Researcher: The target is a DUF4283 domain-containing protein from Brassica: MLGEWTPETARSPHGLSAMPLWVDLMNVPGYLYSKKGLSFLSRTSGKFIKLHPNTEHCVRMDVSRVLVEVDLTKPLPNKISFKGRGGADVMVSISYP

The starting minibinder, 85 residues long, is: PSAKEKIIAIIRKALEDPKKRKEIKEAVKGAEGMEPFEAIFNIGYTALDDEDNAIELEIRFLNLLGELSDKEAEEVLAEIKKLVQ

Predicted structure:
Amino acid sequence: MLGEWTPETARSPHGLSAMPLWVDLMNVPGYLYSKKGLSFLSRTSGKFIKLHPNTEHCVRMDVSRVLVEVDLTKPLPNKISFKGRGGADVMVSISYP
Amino acid sequence: PSAKEKIIAIIRKALEDPKKRKEIKEAVKGAEGMEPFEAIFNIGYTALDDEDNAIELEIRFLNLLGELSDKEAEEVLAEIKKLVQ
């Protein structure tokens, strides 16, 4: 009969339910493929902490992995849309492994 | 106003703050050798980087940057360099 019906009340203010999560960014344009660009894009999910070593050393170029402090009480975005170079529509995909 | 004029206005306003002016000058030096789109992004992000700014402001800046032609990007970068002297 023990219900864990509301554990979130122990962490009601902003940041109390936050935890570091690895976030994967896909389809990042080249002119944003830098620490500054990736940290900016990751702010849609939370507070930037650091790049994964594989991303920092360019081991994988199709996926960028960033450690982000995420507020788990809110829906997490799965994409970032903006106008890119030449007015092209850009959609950066966000995955939470 | 055009995307070029809007970007320049954003930078000009940020330069009114002495702390931001110093940071933007450093960003301009650090962008030496970058292609214009990348340089403008790095400078603009520095100008808009503030704990209190909503991410929507930076996204709007990205949209403005995307509207520039290659020629306009070169012109914007040249104007920014002129403003920080």

Where do they meet?

Modeller: Every structure and binding outcome here is computed rather than measured. Binder helices 3 and 4 cover a hydrophobic patch formed by the target's Leu32, Phe40 and Phe82. Around it lie the target's positively charged Lys36, Arg43 and Arg85, and a stretch of its backbone available for hydrogen bonds.

Researcher: What do F37Y and E58I do in the first round?

Modeller: Together they come out far ahead in the prediction, and both carry forward. On helix 3, Tyr37 keeps phenylalanine's contact with target Arg85 and also reaches target Tyr31. On helix 4, Ile58 gives up a salt bridge to target Arg43 but offers target Phe40 a wholly nonpolar neighbour. Binder Tyr45 now hydrogen-bonds to that arginine. Better packing probably helps, though neither substitution can be credited alone.

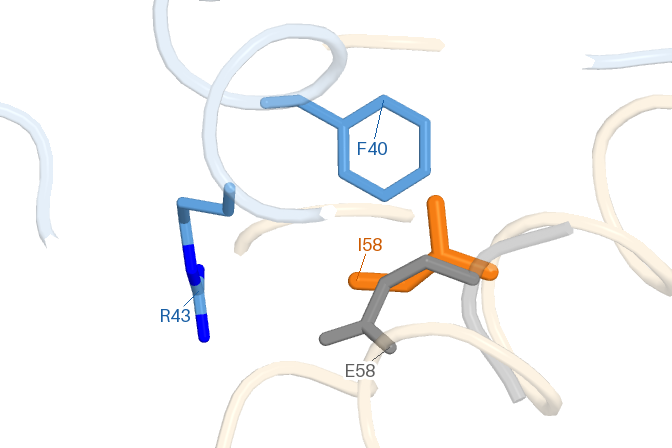
E58I, with the old side chain gray, the new one orange, and target Phe40 and Arg43 blue. Throughout, dashed lines are the polar contacts of just the one model drawn; the description keeps to bonds found in a majority of the models.

Researcher: And Y45R, on helix 3?

Modeller: It comes out far behind the best design so far. Tyr45 lies against target Lys36 and Phe40 and hydrogen-bonds to target Arg43. Arginine keeps the packing but loses the bond and brings a positive charge near that lysine, which likely repels it.

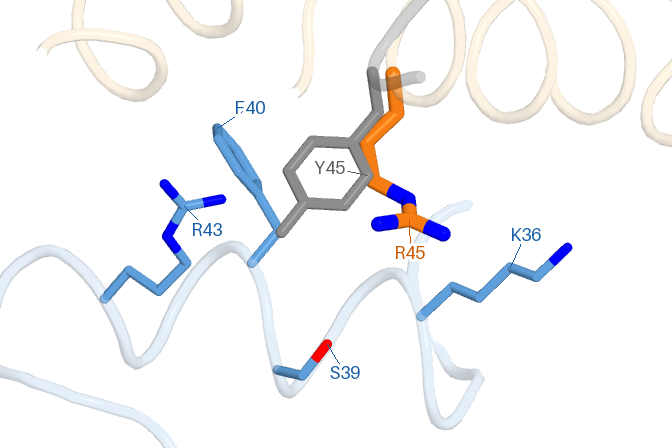
Y45R beside target Lys36, Ser39, Phe40 and Arg43.

Researcher: How about E38S with I55N?

Modeller: The prediction puts that pair behind. Ser38 on helix 3 still touches target Tyr31, as glutamate does. On helix 4, Asn55 trades isoleucine's packing against target Phe40 and Arg43 for a hydrogen bond to the arginine, which may not repay the lost hydrophobic cover.

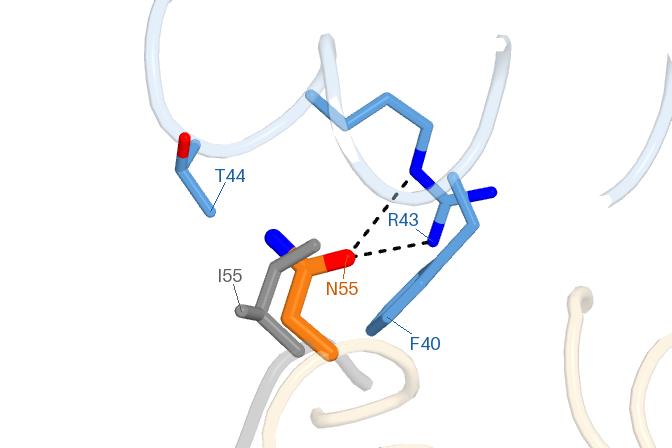
I55N with target Phe40, Arg43 and Thr44.

Researcher: What happens with E38N and L62D?

Modeller: They fall far behind, with no reliable placement of the binder. Leu62 on helix 4 normally nestles among target Leu32, Phe40 and Phe82. Burying aspartate's charge there should be costly, although the substitution beside target Tyr31 may contribute.

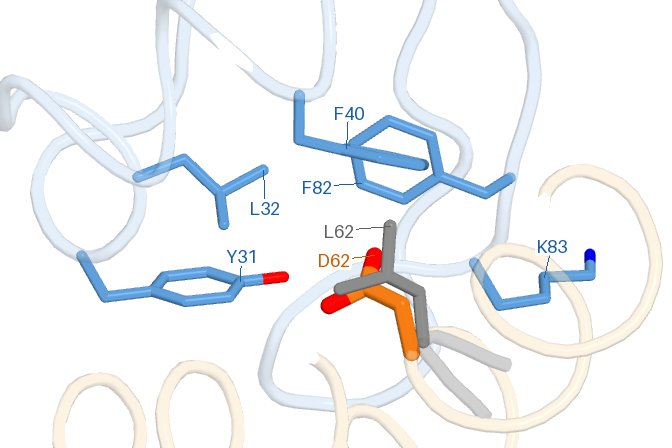
L62D laid onto the earlier design's pose, near target Leu32, Phe40 and Phe82.

Researcher: How does the round with E35D and I58K go?

Modeller: This variant comes out behind. Asp35, in a binder loop, preserves the salt bridge to target Arg85. Lys58 still rests on target Phe40, but unlike isoleucine it puts a positive charge close to target Arg43, a plausible penalty.

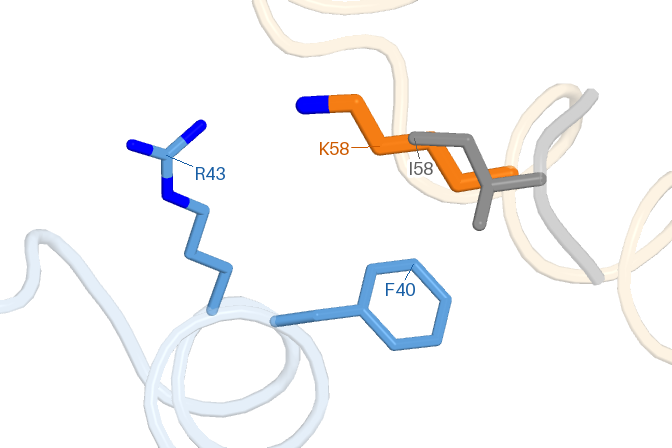
I58K next to target Phe40 and Arg43.

Researcher: What about Y37L plus N63I?

Modeller: Far behind in the prediction. Leu37 retains tyrosine's contacts with target Tyr31 and Arg85. On helix 4, Asn63 touches target Phe82 and hydrogen-bonds to the backbone of target Lys83, whereas isoleucine only grazes the lysine. Binder Glu35 also loses its salt bridge, and binder Gly66 its bond to target Gly87. New hydrogen bonds elsewhere apparently do not compensate.

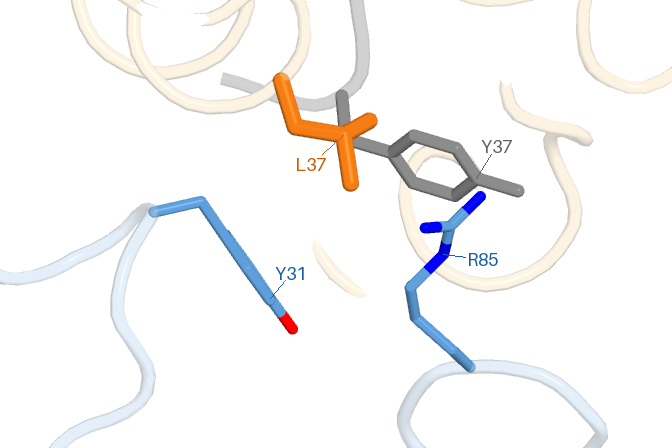
Y37L alongside target Tyr31 and Arg85.

Researcher: And A54K with L62F, both on helix 4?

Modeller: These land far behind, and the binding geometry becomes uncertain. Phenylalanine is hydrophobic but may be too bulky for leucine's place in the patch. Ala54 only skims target Arg43, so lysine there could also introduce repulsion.

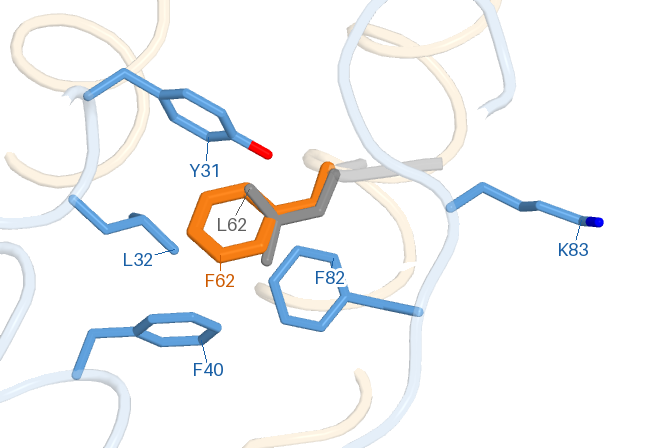
L62F among target Tyr31, Leu32, Phe40, Phe82 and Lys83.

Researcher: Where do I58E and L65E rank?

Modeller: They come out far behind the best design so far, without a dependable model of the complex. Binder Ile58 covers target Phe40, while Leu65, further along helix 4, brushes target Tyr31. Charges probably suit these aromatic neighbours poorly. The starting design does dock with Glu58, so that residue alone may not explain the result.

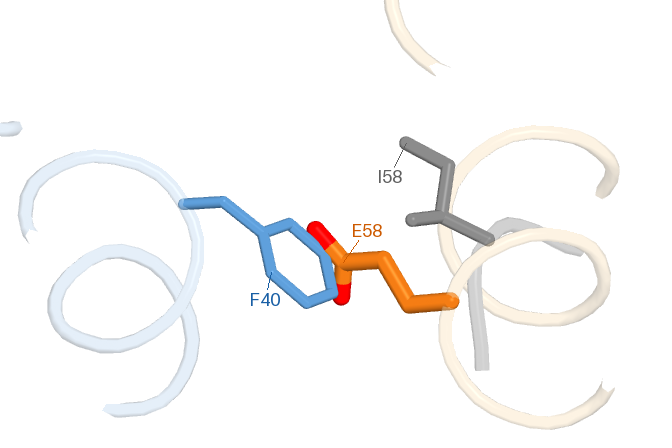
I58E laid onto the earlier design's pose, beside target Phe40.

Researcher: What comes of Y45N and I55E?

Modeller: The prediction places them far behind and settles on no convincing arrangement. Binder Tyr45 and Ile55 both lean on target Phe40. A small amide and an acid would presumably strip away much of that ring's cover.

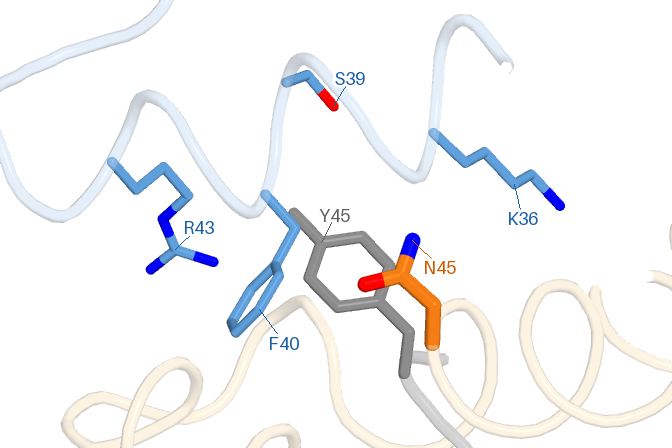
Y45N with target Lys36, Ser39, Phe40 and Arg43.

Researcher: How do N42Y and T46Q fare on helix 3?

Modeller: That combination comes out behind. Tyr42 lies against target Lys36 as asparagine does, and Gln46, like threonine, hardly reaches it. The contacts do not explain the decline.

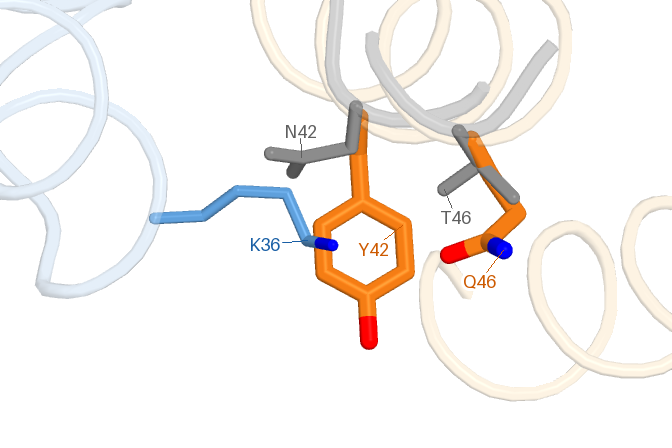
N42Y and T46Q around target Lys36.

Researcher: What does G66Q do by itself?

Modeller: It drops the design far behind, leaving no trustworthy docked structure. Gly66 on helix 4 forms backbone-to-backbone hydrogen bonds with target Gly86 and Gly87. Such a close approach probably leaves no room for glutamine's side chain.

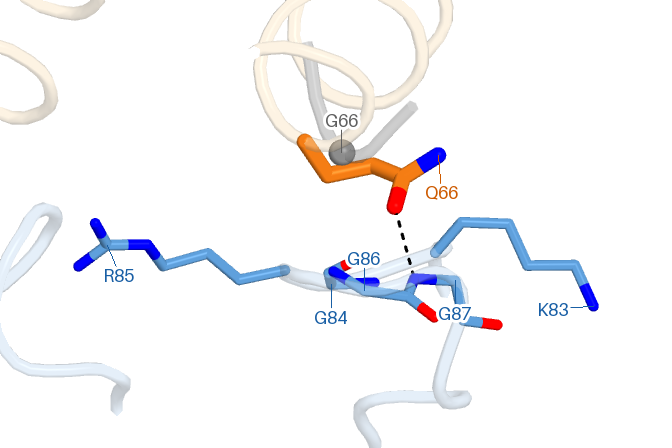
G66Q beside the target stretch from Lys83 to Gly87.

Researcher: And the round pairing Y45F with D70E?

Modeller: It comes out behind in the prediction. Phe45 keeps the packing against target Lys36 and Phe40 but lacks the hydroxyl that bonds to target Arg43. On helix 5, Glu70 loses aspartate's salt bridge to target Arg85. Either polar loss could matter.

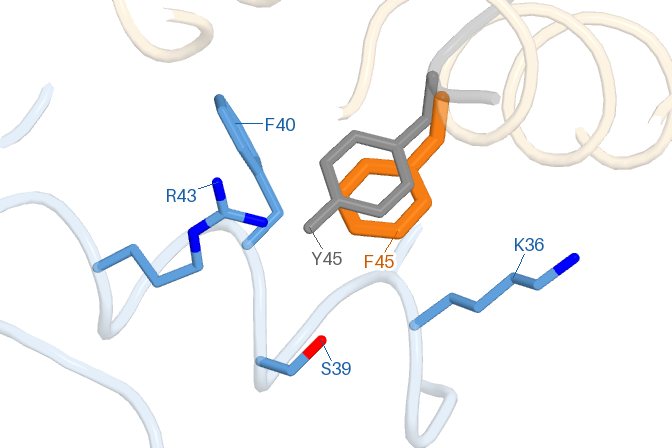
Y45F near target Lys36, Ser39, Phe40 and Arg43.

Researcher: What about G30E and E38Q?

Modeller: These come out ahead and join the best design so far. Gly30 on helix 2 has no lasting target contact, whereas Glu30 forms a salt bridge with target Lys36. Gln38 stays against target Tyr31 and adds a hydrogen bond to the backbone of target Tyr33. Binder Asn42 and Thr46 gain bonds to target Ser34 and Lys36, respectively. This richer polar network plausibly explains the gain, though each substitution's share is unknown.

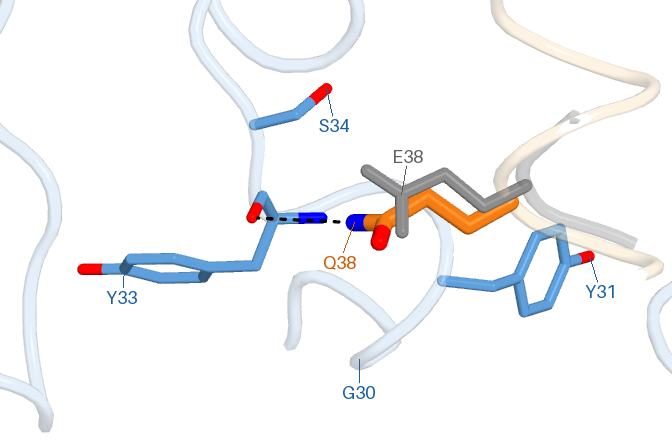
E38Q with target Gly30, Tyr31, Tyr33 and Ser34.

Researcher: How do A27W and Y37Q compare with that?

Modeller: They come out behind it. Trp27 on helix 2 presses against target Lys36, which alanine scarcely reaches, and Gln37 still meets target Tyr31 and Arg85. Contacts appear with target Trp5 and Pro7, but the binder loses the Glu30 salt bridge and the Gln38 and Asn42 hydrogen bonds. The bulky tryptophan may disturb that network.

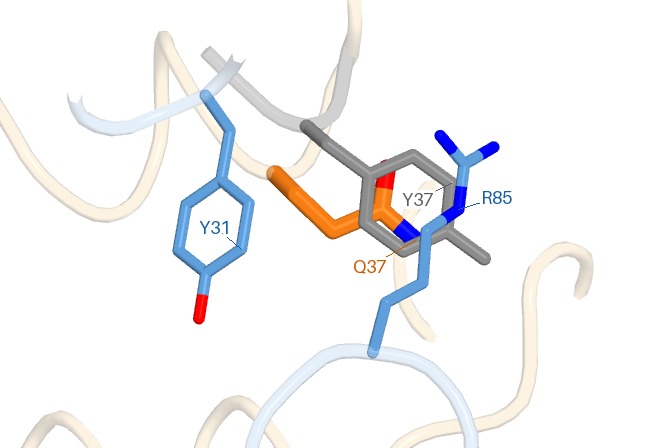
Y37Q beside target Tyr31 and Arg85.

Researcher: And D49K, on helix 3?

Modeller: The prediction puts it ahead, so it carries forward. Asp49 forms a salt bridge with target Arg43, while Lys49 engages that residue through a backbone hydrogen bond. The gain belongs to this substitution, but the contacts do not make clear why the exchange is favorable.

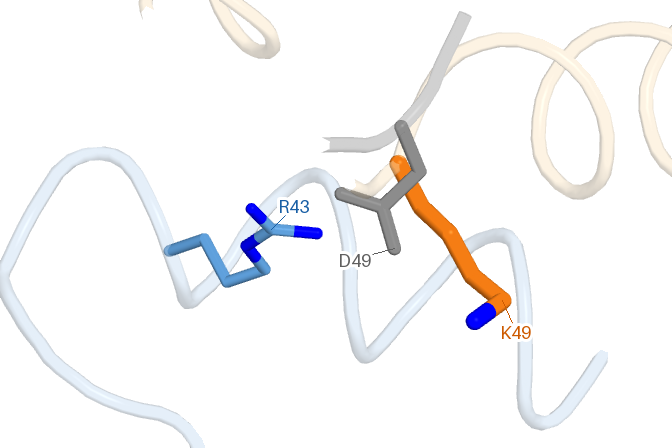
D49K next to target Arg43.

Researcher: What happens when Y45R accompanies A54S?

Modeller: The pair comes out far behind the best design so far, with the binder's position unresolved. Ala54 has only a glancing contact with target Arg43. Arginine at binder position 45 is the likelier cause, given its large setback alone.

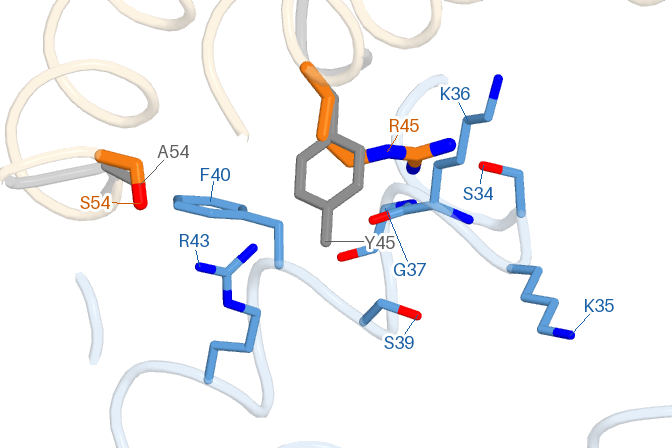
Y45R and A54S laid onto the earlier design's pose, near target Lys36, Phe40 and Arg43.

Researcher: How about E35K with D70E?

Modeller: They come out about level in the prediction and are not kept. Lys35 loses glutamate's salt bridge to target Arg85, while Glu70 this time maintains the one aspartate makes. One acidic partner may be enough for that arginine.

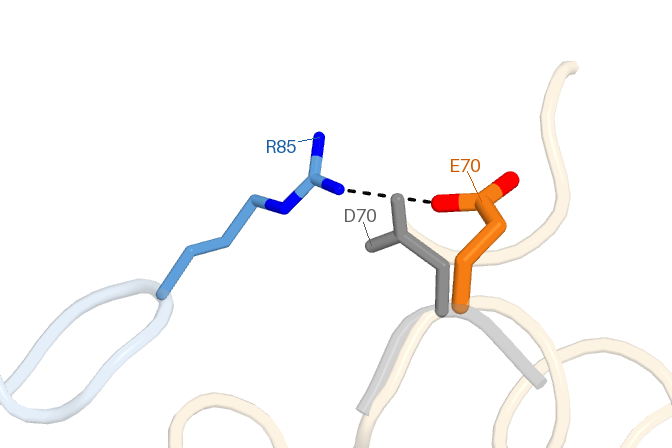
D70E beside target Arg85.

Researcher: And E35D with A54T?

Modeller: That round comes out behind. Asp35 keeps the salt bridge to target Arg85, and Thr54, like alanine, hardly meets target Arg43. Binder Gly66 loses its backbone bond to target Gly86, which may reflect a small shift caused by either substitution.

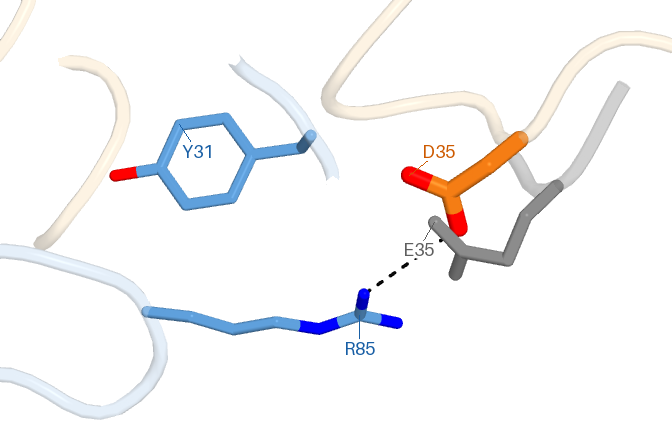
E35D with target Tyr31 and Arg85.

Researcher: Which design is best overall?

Modeller: The one carrying G30E, F37Y, E38Q, D49K and E58I, which comes out far ahead of the start and has a confidently predicted interface: PSAKEKIIAIIRKALEDPKKRKEIKEAVKEAEGMEPYQAIFNIGYTALKDEDNAIELIIRFLNLLGELSDKEAEEVLAEIKKLVQ

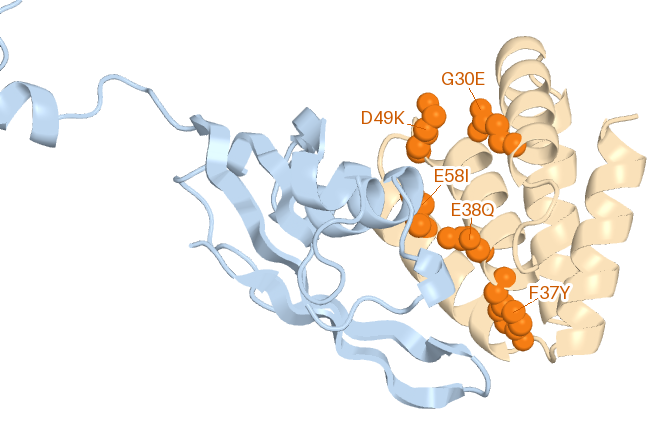
The whole final complex, with the target pale blue, the binder pale orange and side chains that differ from the start as orange spheres.

Researcher: What does this target want from a binder?

Modeller: The predictions favor a closely fitted hydrophobic centre, with binder Phe41, Ile55, Ile58, Ile59 and Leu62 over the patch around target Phe40. Binder position 45 does best as tyrosine, supplying both a ring and a hydroxyl for target Arg43. Binder Tyr37 and Leu65 extend the packing to target Tyr31.

Around that centre, they favor hydrogen bonds to the target's backbone from the binder's Gln38, Asn63 and compact Gly66, with small polar residues at binder positions 42 and 46. Acids suit binder position 30, facing target Lys36, and positions 35 and 70, facing target Arg85, though the acid at 35 appears dispensable. Charge matching has limits, since lysine ranks above aspartate at binder position 49.

The predictions argue most directly against arginine at binder position 45 and glutamine at 66. Paired substitutions also suggest avoiding charged or polar residues in the hydrophobic centre, extra bulk at binder positions 27 and 62, and the loss of backbone hydrogen bonds.